# Mutating an antibody Fv against a helix-turn-helix protein

The target, a helix-turn-helix domain-containing protein from Lactobacillales: MLVDLQRIKAERMVRGLTQEDMARKLGWHDRSSYSRREQGITPLGADELIRIAEILDCTNDMSLFFKLDVPKKEQ

The starting antibody Fv: VH: EVQLVESGGGLVQPGGSLRLSCAASGYNFRLHSTHWVRQAPGKGLEWVGYNFLLLGATNYNEKFKGRFTISSDKSKNTAYLQMNSLRAEDTAVYYCSRLEKPNSFAYWGQGTLVTVSS VL: DIQMTQSPSSLSASVGDRVTITCRASQAIYNDLAWYQQKPGKAPKLLIYSASYLQTGVPSRFSGSGSGTDFTLTISSLQPEDFATYYCQESIYDSATFGQGTKVEIK

Structure prediction before any mutation:
């Protein structure tokens, strides 16, 4: 099952949240740790995905974040 | 408050089986993975694996593949570690734990002792 | 598979000493490293996450540094309650590897 990192980015941006905002809401205090995961540099763990989905208020539709391939288009 | 309580440890013969339980409370159990970590007497910590109920995901330390099975009961907020074909080297305290920070084990149970002895 | 190697395996120190424990990963893990304290008969306690960030309730005499493959836990002035075994831990999504531990003993 492939995590759709571009969808995560899009949902964050639509809500006006910065990467720093996401790190703070996750309780990580380190923007670069969040940035590496959103960019795919560091693998995104299952627990991390669920915490992100909670912040984005998307836990009732986790299928939003799982896709094979998506067009290379950024929001 | 977040609590994890292991149970089911005891004495078992080599080749035997044992099922450990991890009862969770104080949080939404199905939205968090539950990890098992063991520690042989006088030795270090060794990650066993996890189950993630919402995602239907499991993963194991390759050392234990085929002998140990990690599962959860949706209705009881409980994770299980089923151990089969037990060997003397499986003697350890078994902890369950929950992640909080990026990939860090912030919550631990008290542990349950498994002794594999002939 | 990632291997975590701690150094030293044990050390003896006096109250008030500055103590340094190192941890080396077999491949780069950026800052995905945690430190734990464990006392006999107790579960491990998280001290440091993301290499350098102090967990809530942990005294400020504990600090962590490093990134990539080489990491350090420092206790600036050892207290009687700090005699314990310390573990580093890495996690590449959905898994974890612990170092073998460093026992800090009273001299």
């Amino acid at each position: 099952m492939l995590v759709d990192l571009q969808r995560i980015k899009a949902e964050r941006m639509v809500r006006g949240l910065t990467q720093e905002d996401m790190a703070r809401k996750l309780g990580w205090h380190d923007r670069s740790s969040y940035s590496r995961r959103e960019q795919g540099i560091t693998p995104l763990g299952a627990d991390e995905l669920i915490r992100i989905a909670e912040i984005l208020d998307c836990t009732n539709d986790m299928s939003l974040f799982f896709k094979l391939d998506v067009p290379k288009k950024e929001q | 408050e977040v609590q994890l309580v292991e149970s089911g440890g005891g004495l078992v013969q080599p080749g035997g089986s044992l099922r450990l339980s991890c009862a969770a409370s104080g949080y939404n159990f199905r939205l968090h993975s539950t990890h098992w970590v063991r520690q042989a007497p006088g030795k270090g910590l060794e990650w066993v694996g996890y189950n993630f109920l919402l995602l239907g995901a499991t993963n194991y330390n390759e050392k234990f593949k085929g002998r140990f099975t990690i599962s959860s009961d949706k209705s009881k907020n409980t994770a299980y570690l089923q151990m089969n074909s037990l060997r003397a080297e499986d003697t350890a305290v078994y902890y369950c734990s929950r992640l909080e920070k990026p990939n860090s084990f912030a919550y631990w149970g008290q542990g349950t002792l498994v002794t594999v002895s002939s | 598979d990632i291997q975590m190697t701690q150094s030293p395996s044990s050390l003896s120190a006096s109250v008030g000493d500055r103590v340094t424990i190192t941890c080396r990963a077999s491949q780069a893990i950026y800052n995905d490293l945690a430190w734990y304290q464990q006392k006999p008969g107790k579960a491990p306690k998280l001290l440091i996450y993301s290499a350098s960030y102090l967990q809530t309730g942990v005294p400020s005499r504990f600090s962590g540094s490093g990134s990539g493959t080489d990491f350090t836990l420092t206790i600036s002035s050892l207290q009687p309650e700090d005699f314990a075994t310390y573990y580093c831990q890495e996690s590449i999504y959905d898994s974890a590897t612990f170092g073998q531990g460093t026992k800090v003993e009273i001299k």

The site ran from the target's Gly27–Asp30 loop, past helical Arg36 and Arg37, through the Ile41–Gly45 loop to a helix bearing Ala46, Asp47, Ile50 and Arg51. Antibody residues are labelled heavy-chain or light-chain and numbered sequentially along each chain; unlabelled residues are the target's.

Every structure and binding outcome here was computed, not measured. Each trial was compared with the template, the best design up to that point.

## 1. Light-chain Tyr53 to Leu

This CDR-L2 tyrosine lay against His29 and Asp30. Leucine likely made the antibody a much looser binder, and no reliable complex emerged. A branched aliphatic side chain may have been a poor substitute for a flat ring against this loop.

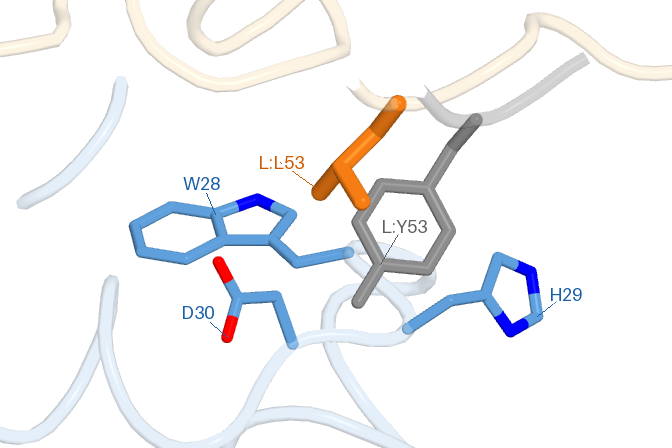
Light-chain Tyr53 to Leu near Trp28, His29 and Asp30, with the old side chain gray, the new one orange and target residues blue. In every panel, a dashed line is a polar contact in that particular model; the description keeps to bonds found in a majority of the models.

## 2. Heavy-chain Phe52 to Tyr

This CDR-H2 ring rested on Ala46, Asp47 and Ile50. Tyrosine was predicted to be highly detrimental to binding, leaving the pose uncertain. Its added hydroxyl perhaps found neither room nor a partner on this largely nonpolar patch.

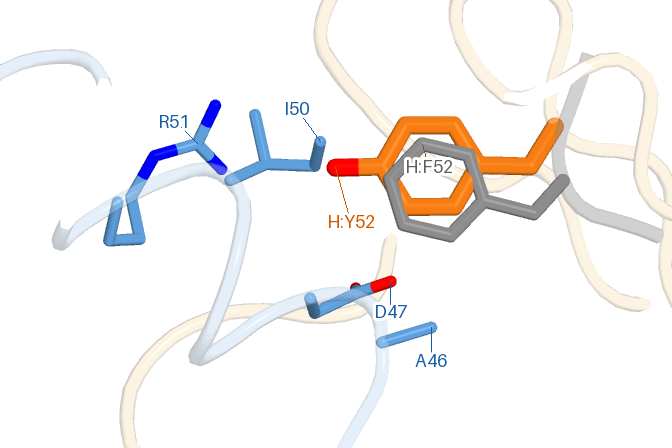
Heavy-chain Phe52 to Tyr beside Ala46, Asp47, Ile50 and Arg51.

## 3. Heavy-chain Phe52 to Lys and Lys101 to Leu

The phenylalanine covered the Ala46–Ile50 patch, while the CDR-H3 lysine hydrogen-bonded to the Gly27 backbone. Predicted binding was far lower, with no dependable pose. Either burying a charge or removing a hydrogen-bond donor could have been responsible.

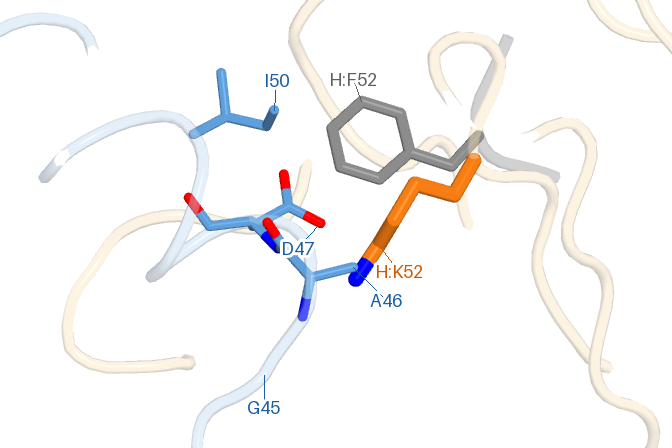
Heavy-chain Phe52 to Lys, overlaid on the template's pose, with Gly45, Ala46, Asp47 and Ile50.

## 4. Heavy-chain Leu99 to Met

This CDR-H3 leucine leaned on Asp47. Methionine sharply reduced modelled binding, and the antibody's placement became uncertain. Both residues are hydrophobic, so leucine's shorter, branched shape may have mattered.

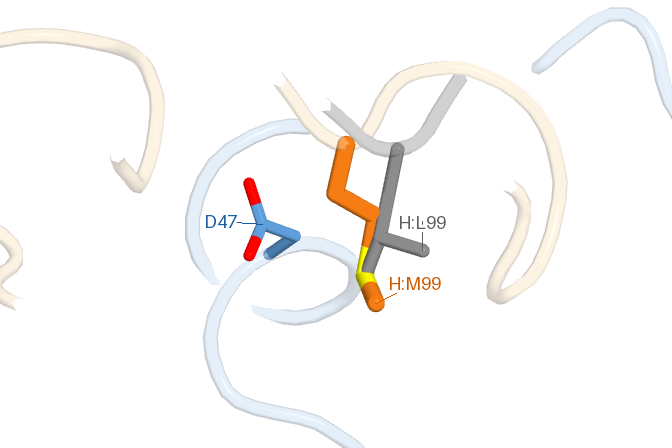
Heavy-chain Leu99 to Met next to Asp47.

## 5. Heavy-chain Ser33 to His

This CDR-H1 serine hydrogen-bonded to Asp47 through both backbone and side chain. Histidine likely made a far looser binder. No convincing complex formed, possibly because the bulky ring could not preserve that close pairing.

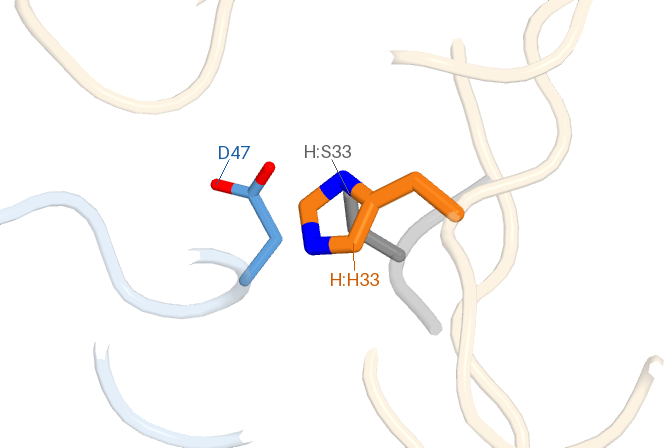
Heavy-chain Ser33 to His next to Asp47.

## 6. Heavy-chain Leu54 to Phe

This CDR-H2 leucine touched Ile50. Phenylalanine was predicted to be strongly beneficial, and the variant became the template.

The ring kept Ile50 and also reached Met62, probably burying more hydrophobic surface. Elsewhere, heavy-chain Asn103 gained a backbone hydrogen bond to Glu48, and light-chain Tyr49 bonded to the Trp28 backbone.

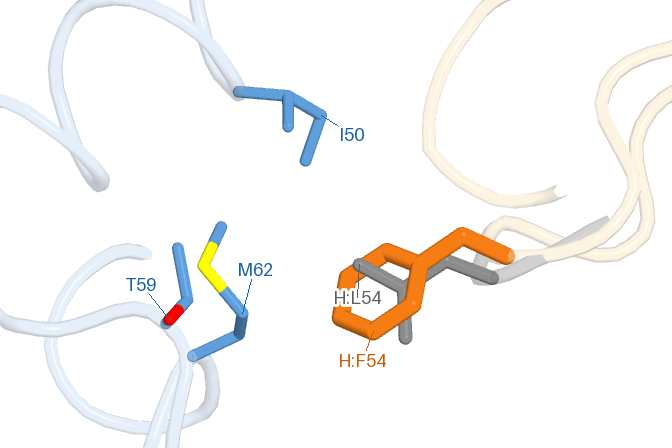
Heavy-chain Leu54 to Phe among Ile50, Thr59 and Met62.

## 7. Heavy-chain Leu31 to Trp and Pro102 to Tyr

The CDR-H1 leucine contacted Ile50, and its backbone hydrogen-bonded to Arg51; the CDR-H3 proline rested on Trp28. Computed binding was much lower, without a trustworthy pose. Added bulk may have crowded the interface, though the two effects were not separated.

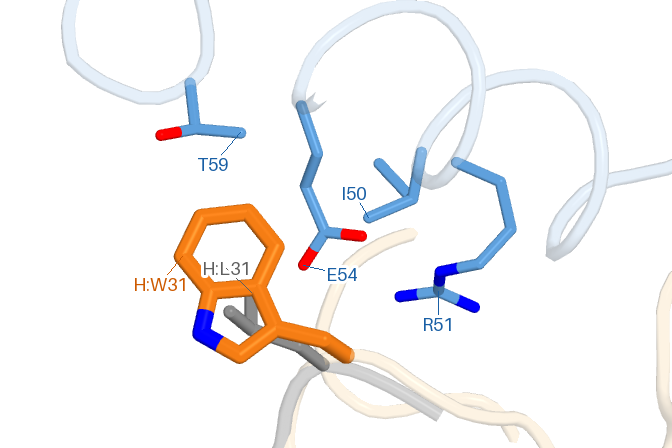
Heavy-chain Leu31 to Trp, overlaid on the template's pose, with Ile50, Arg51, Glu54 and Thr59.

## 8. Heavy-chain Ser33 to Gln and light-chain Ser50 to Gly

The heavy-chain serine bonded to Asp47, while the CDR-L2 serine only grazed Asp30 and Ser33. The pair greatly reduced predicted binding and left the pose unresolved. Glutamine, like histidine, may have been too large beside Asp47, but glycine could also have loosened its loop.

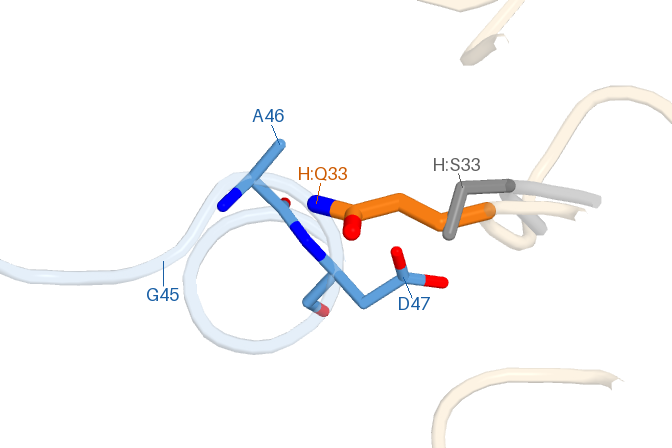
Heavy-chain Ser33 to Gln, overlaid on the template's pose, with Gly45, Ala46 and Asp47.

## 9. Heavy-chain Tyr50 to Thr and light-chain Ser50 to Lys

The CDR-H2 tyrosine brushed Ala46, and the serine made slight contact with Asp30 and Ser33. These mutations likely gave a much looser binder, with no credible complex. Such faint original contacts did not explain the loss.

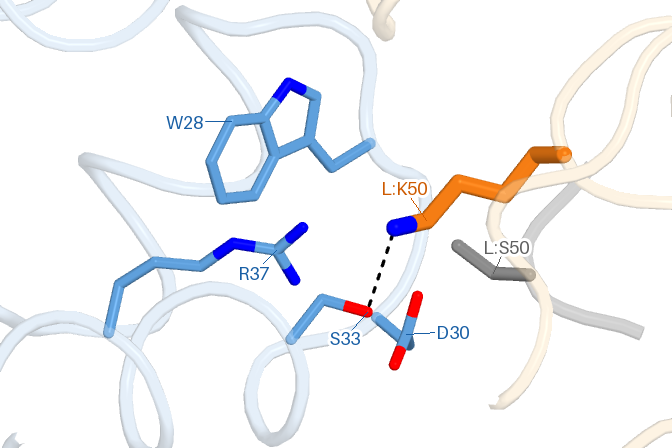
Light-chain Ser50 to Lys near Trp28, Asp30, Ser33 and Arg37.

## 10. Heavy-chain Phe52 to Ile and light-chain Tyr93 to Pro

The phenylalanine spanned Ala46, Asp47 and Ile50, and the CDR-L3 tyrosine lay on Pro43. Together the mutations were predicted to benefit binding, and both entered the template.

The isoleucine retained only Ile50, and the proline met Gly45. Heavy-chain Tyr50 settled onto Ala46, heavy-chain Phe54 reached Thr59, and light-chain Ile92 took over Pro43. Heavy-chain His32 stopped packing on Arg51, while heavy-chain Asn103 lost its backbone bond to Glu48 and light-chain Asn31 its bond to Ser33. Smaller nonpolar side chains may have let their neighbours close in, but neither mutation could be credited alone.

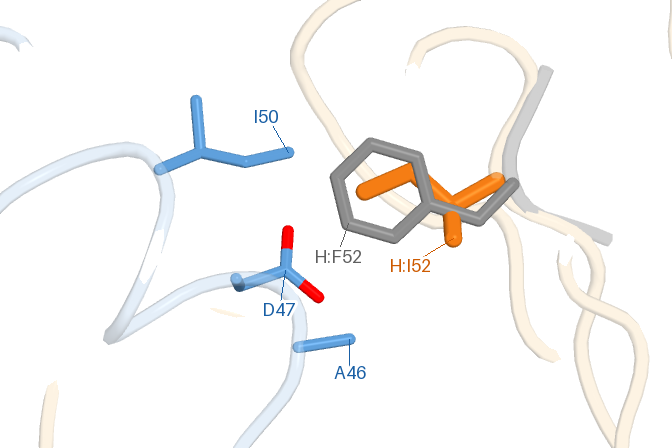
Heavy-chain Phe52 to Ile beside Ala46, Asp47 and Ile50.

## 11. Heavy-chain Ala57 to Met and Pro102 to Asp

The CDR-H2 alanine had no persistent target contact; the proline rested on Trp28. Modelled binding held steady, so the template stayed.

Methionine found no lasting partner, and aspartate only skimmed Trp28. Heavy-chain Asn103 bonded to Glu48 and light-chain Pro93 reached Pro43, perhaps offsetting contacts lost from heavy-chain Leu31, His32 and Leu99 to Ile50, Arg51 and Asp47, respectively.

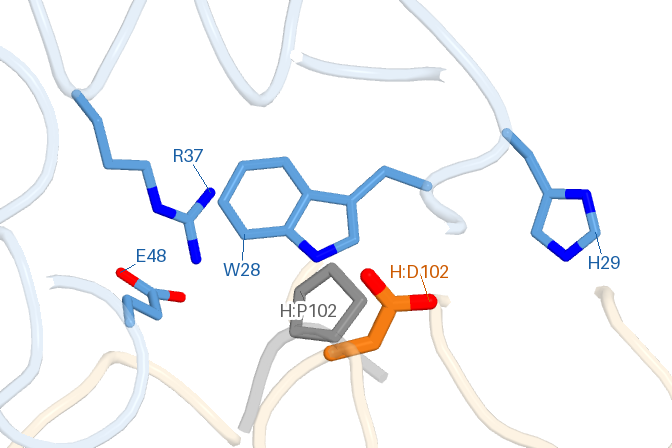
Heavy-chain Pro102 to Asp with Trp28, His29, Arg37 and Glu48.

## 12. Heavy-chain Pro102 to Asp

Here the proline on Trp28 was replaced alone. This left predicted binding about as it was, and the template was kept.

Aspartate made no stable contact, and the same heavy-chain contacts lapsed as in trial 11. Heavy-chain Asn103 both bonded to and pressed against Glu48, which may have compensated.

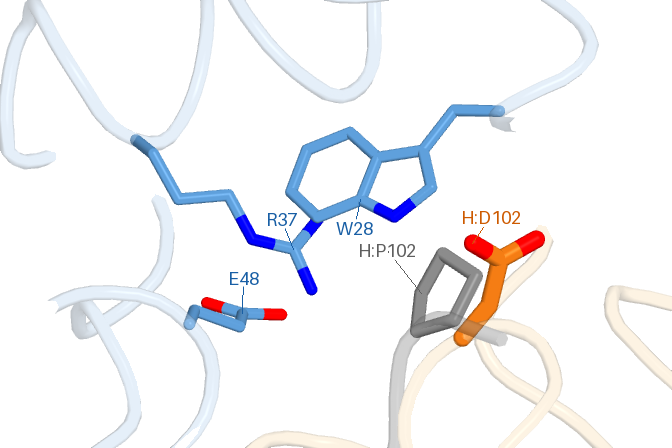
Heavy-chain Pro102 to Asp with Trp28, Arg37 and Glu48.

## 13. Heavy-chain Tyr50 to Lys and light-chain Asp32 to Gln

The tyrosine now sat on Ala46, and the CDR-L1 aspartate formed salt bridges with Arg36 and Arg37. The pair likely made a far looser binder, and no clear pose emerged. Neutral glutamine cannot balance arginine's charge, and lysine is a poor cover for alanine; either might have sufficed.

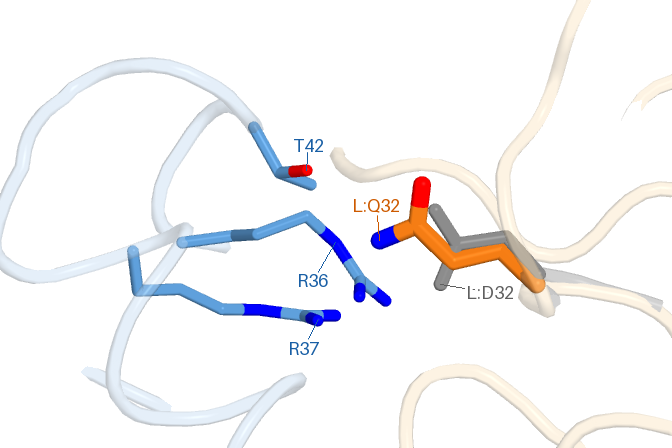
Light-chain Asp32 to Gln, overlaid on the template's pose, with Arg36, Arg37 and Thr42.

## 14. Light-chain Tyr49 to Phe and Tyr53 to Phe

The first tyrosine, a framework residue, hydrogen-bonded to His29; the second lay against His29 and Asp30. Removing both hydroxyls was predicted to be neutral, and the tyrosines were retained.

Light-chain Phe49 packed against His29 instead, and light-chain Phe53 kept both contacts. Alongside trial 1, this suggested that light-chain position 53 depended on its ring rather than its hydroxyl.

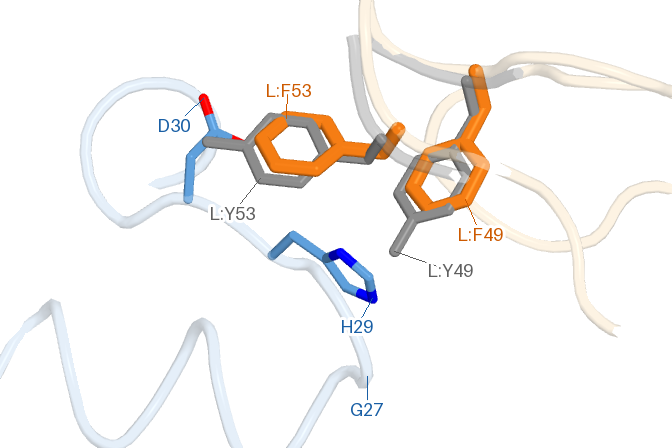
Light-chain Tyr49 to Phe and Tyr53 to Phe near Gly27, His29 and Asp30.

## 15. Heavy-chain Ala57 to Met

The alanine, which lacked a regular target partner, was replaced alone. Computed binding was steady, and the mutation was not adopted. Methionine reached Ala46, but this apparently peripheral contact added little.

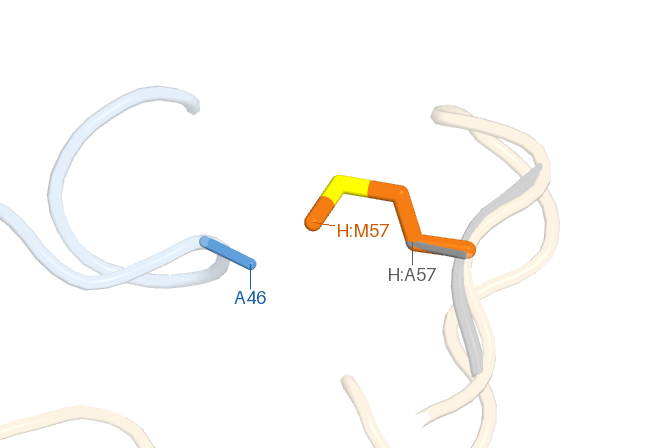
Heavy-chain Ala57 to Met near Ala46.

## 16. Heavy-chain His32 to Ser and Pro102 to Tyr

The CDR-H1 histidine hydrogen-bonded to Arg51, and the proline touched Trp28. The pair left predicted binding essentially unchanged, so the template stood.

Serine merely brushed Asp47. Tyrosine covered Trp28 and His29 and hydrogen-bonded to Asp30 and the His29 backbone. These and other gains were perhaps cancelled by lost contacts with Arg51 and Asp47, and by light-chain Asn31 releasing Asp30. Tolerance of this tyrosine cast suspicion on the tryptophan in trial 7, although the templates differed.

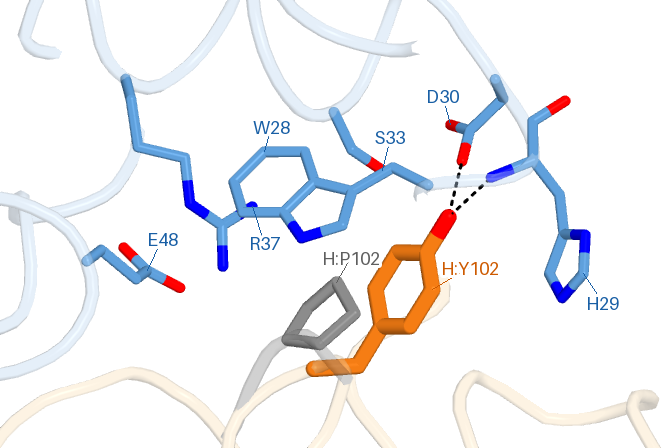
Heavy-chain Pro102 to Tyr with Trp28, His29, Asp30, Ser33, Arg37 and Glu48.

## The best design and the target's preferences

The best design came from trial 10 and carried heavy-chain Phe52 to Ile, heavy-chain Leu54 to Phe and light-chain Tyr93 to Pro. It was predicted to bind far better than the starting Fv, through a confidently modelled interface.

Its sequence: VH: EVQLVESGGGLVQPGGSLRLSCAASGYNFRLHSTHWVRQAPGKGLEWVGYNILFLGATNYNEKFKGRFTISSDKSKNTAYLQMNSLRAEDTAVYYCSRLEKPNSFAYWGQGTLVTVSS VL: DIQMTQSPSSLSASVGDRVTITCRASQAIYNDLAWYQQKPGKAPKLLIYSASYLQTGVPSRFSGSGSGTDFTLTISSLQPEDFATYYCQESIPDSATFGQGTKVEIK

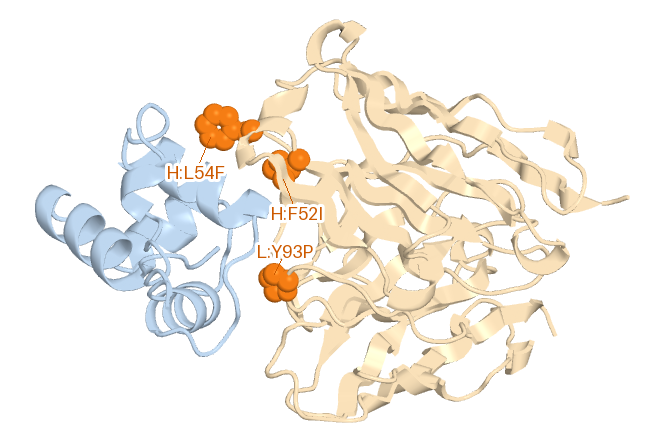
The final complex, with the target pale blue, the antibody pale orange and side chains differing from the start as orange spheres.

The predictions favored nonpolar cover around Ala46 and Ile50, extending to Thr59 and Met62. Heavy-chain Phe54 gave the clearest gain, alongside heavy-chain Leu31, Tyr50, Ile52 and Leu55. Asp47 suited a small hydrogen-bonding partner at heavy-chain position 33 and leucine at heavy-chain position 99.

On the light chain, the models favored an aromatic ring at position 53 against His29 and Asp30, and accommodated compact proline at position 93 by Gly45. They also supported keeping acidic light-chain Asp32 opposite Arg36 and Arg37, and heavy-chain Lys101 at Gly27, though neither was tested alone. Heavy-chain positions 57 and 102 tolerated change without predicted gain.

The changes to avoid, by these predictions, were polar or charged groups at heavy-chain position 52, bulk at heavy-chain position 33, methionine at heavy-chain position 99 and loss of the ring at light-chain position 53. Less certainly, they also argued against tryptophan at heavy-chain position 31 and replacing heavy-chain Tyr50 or light-chain Ser50.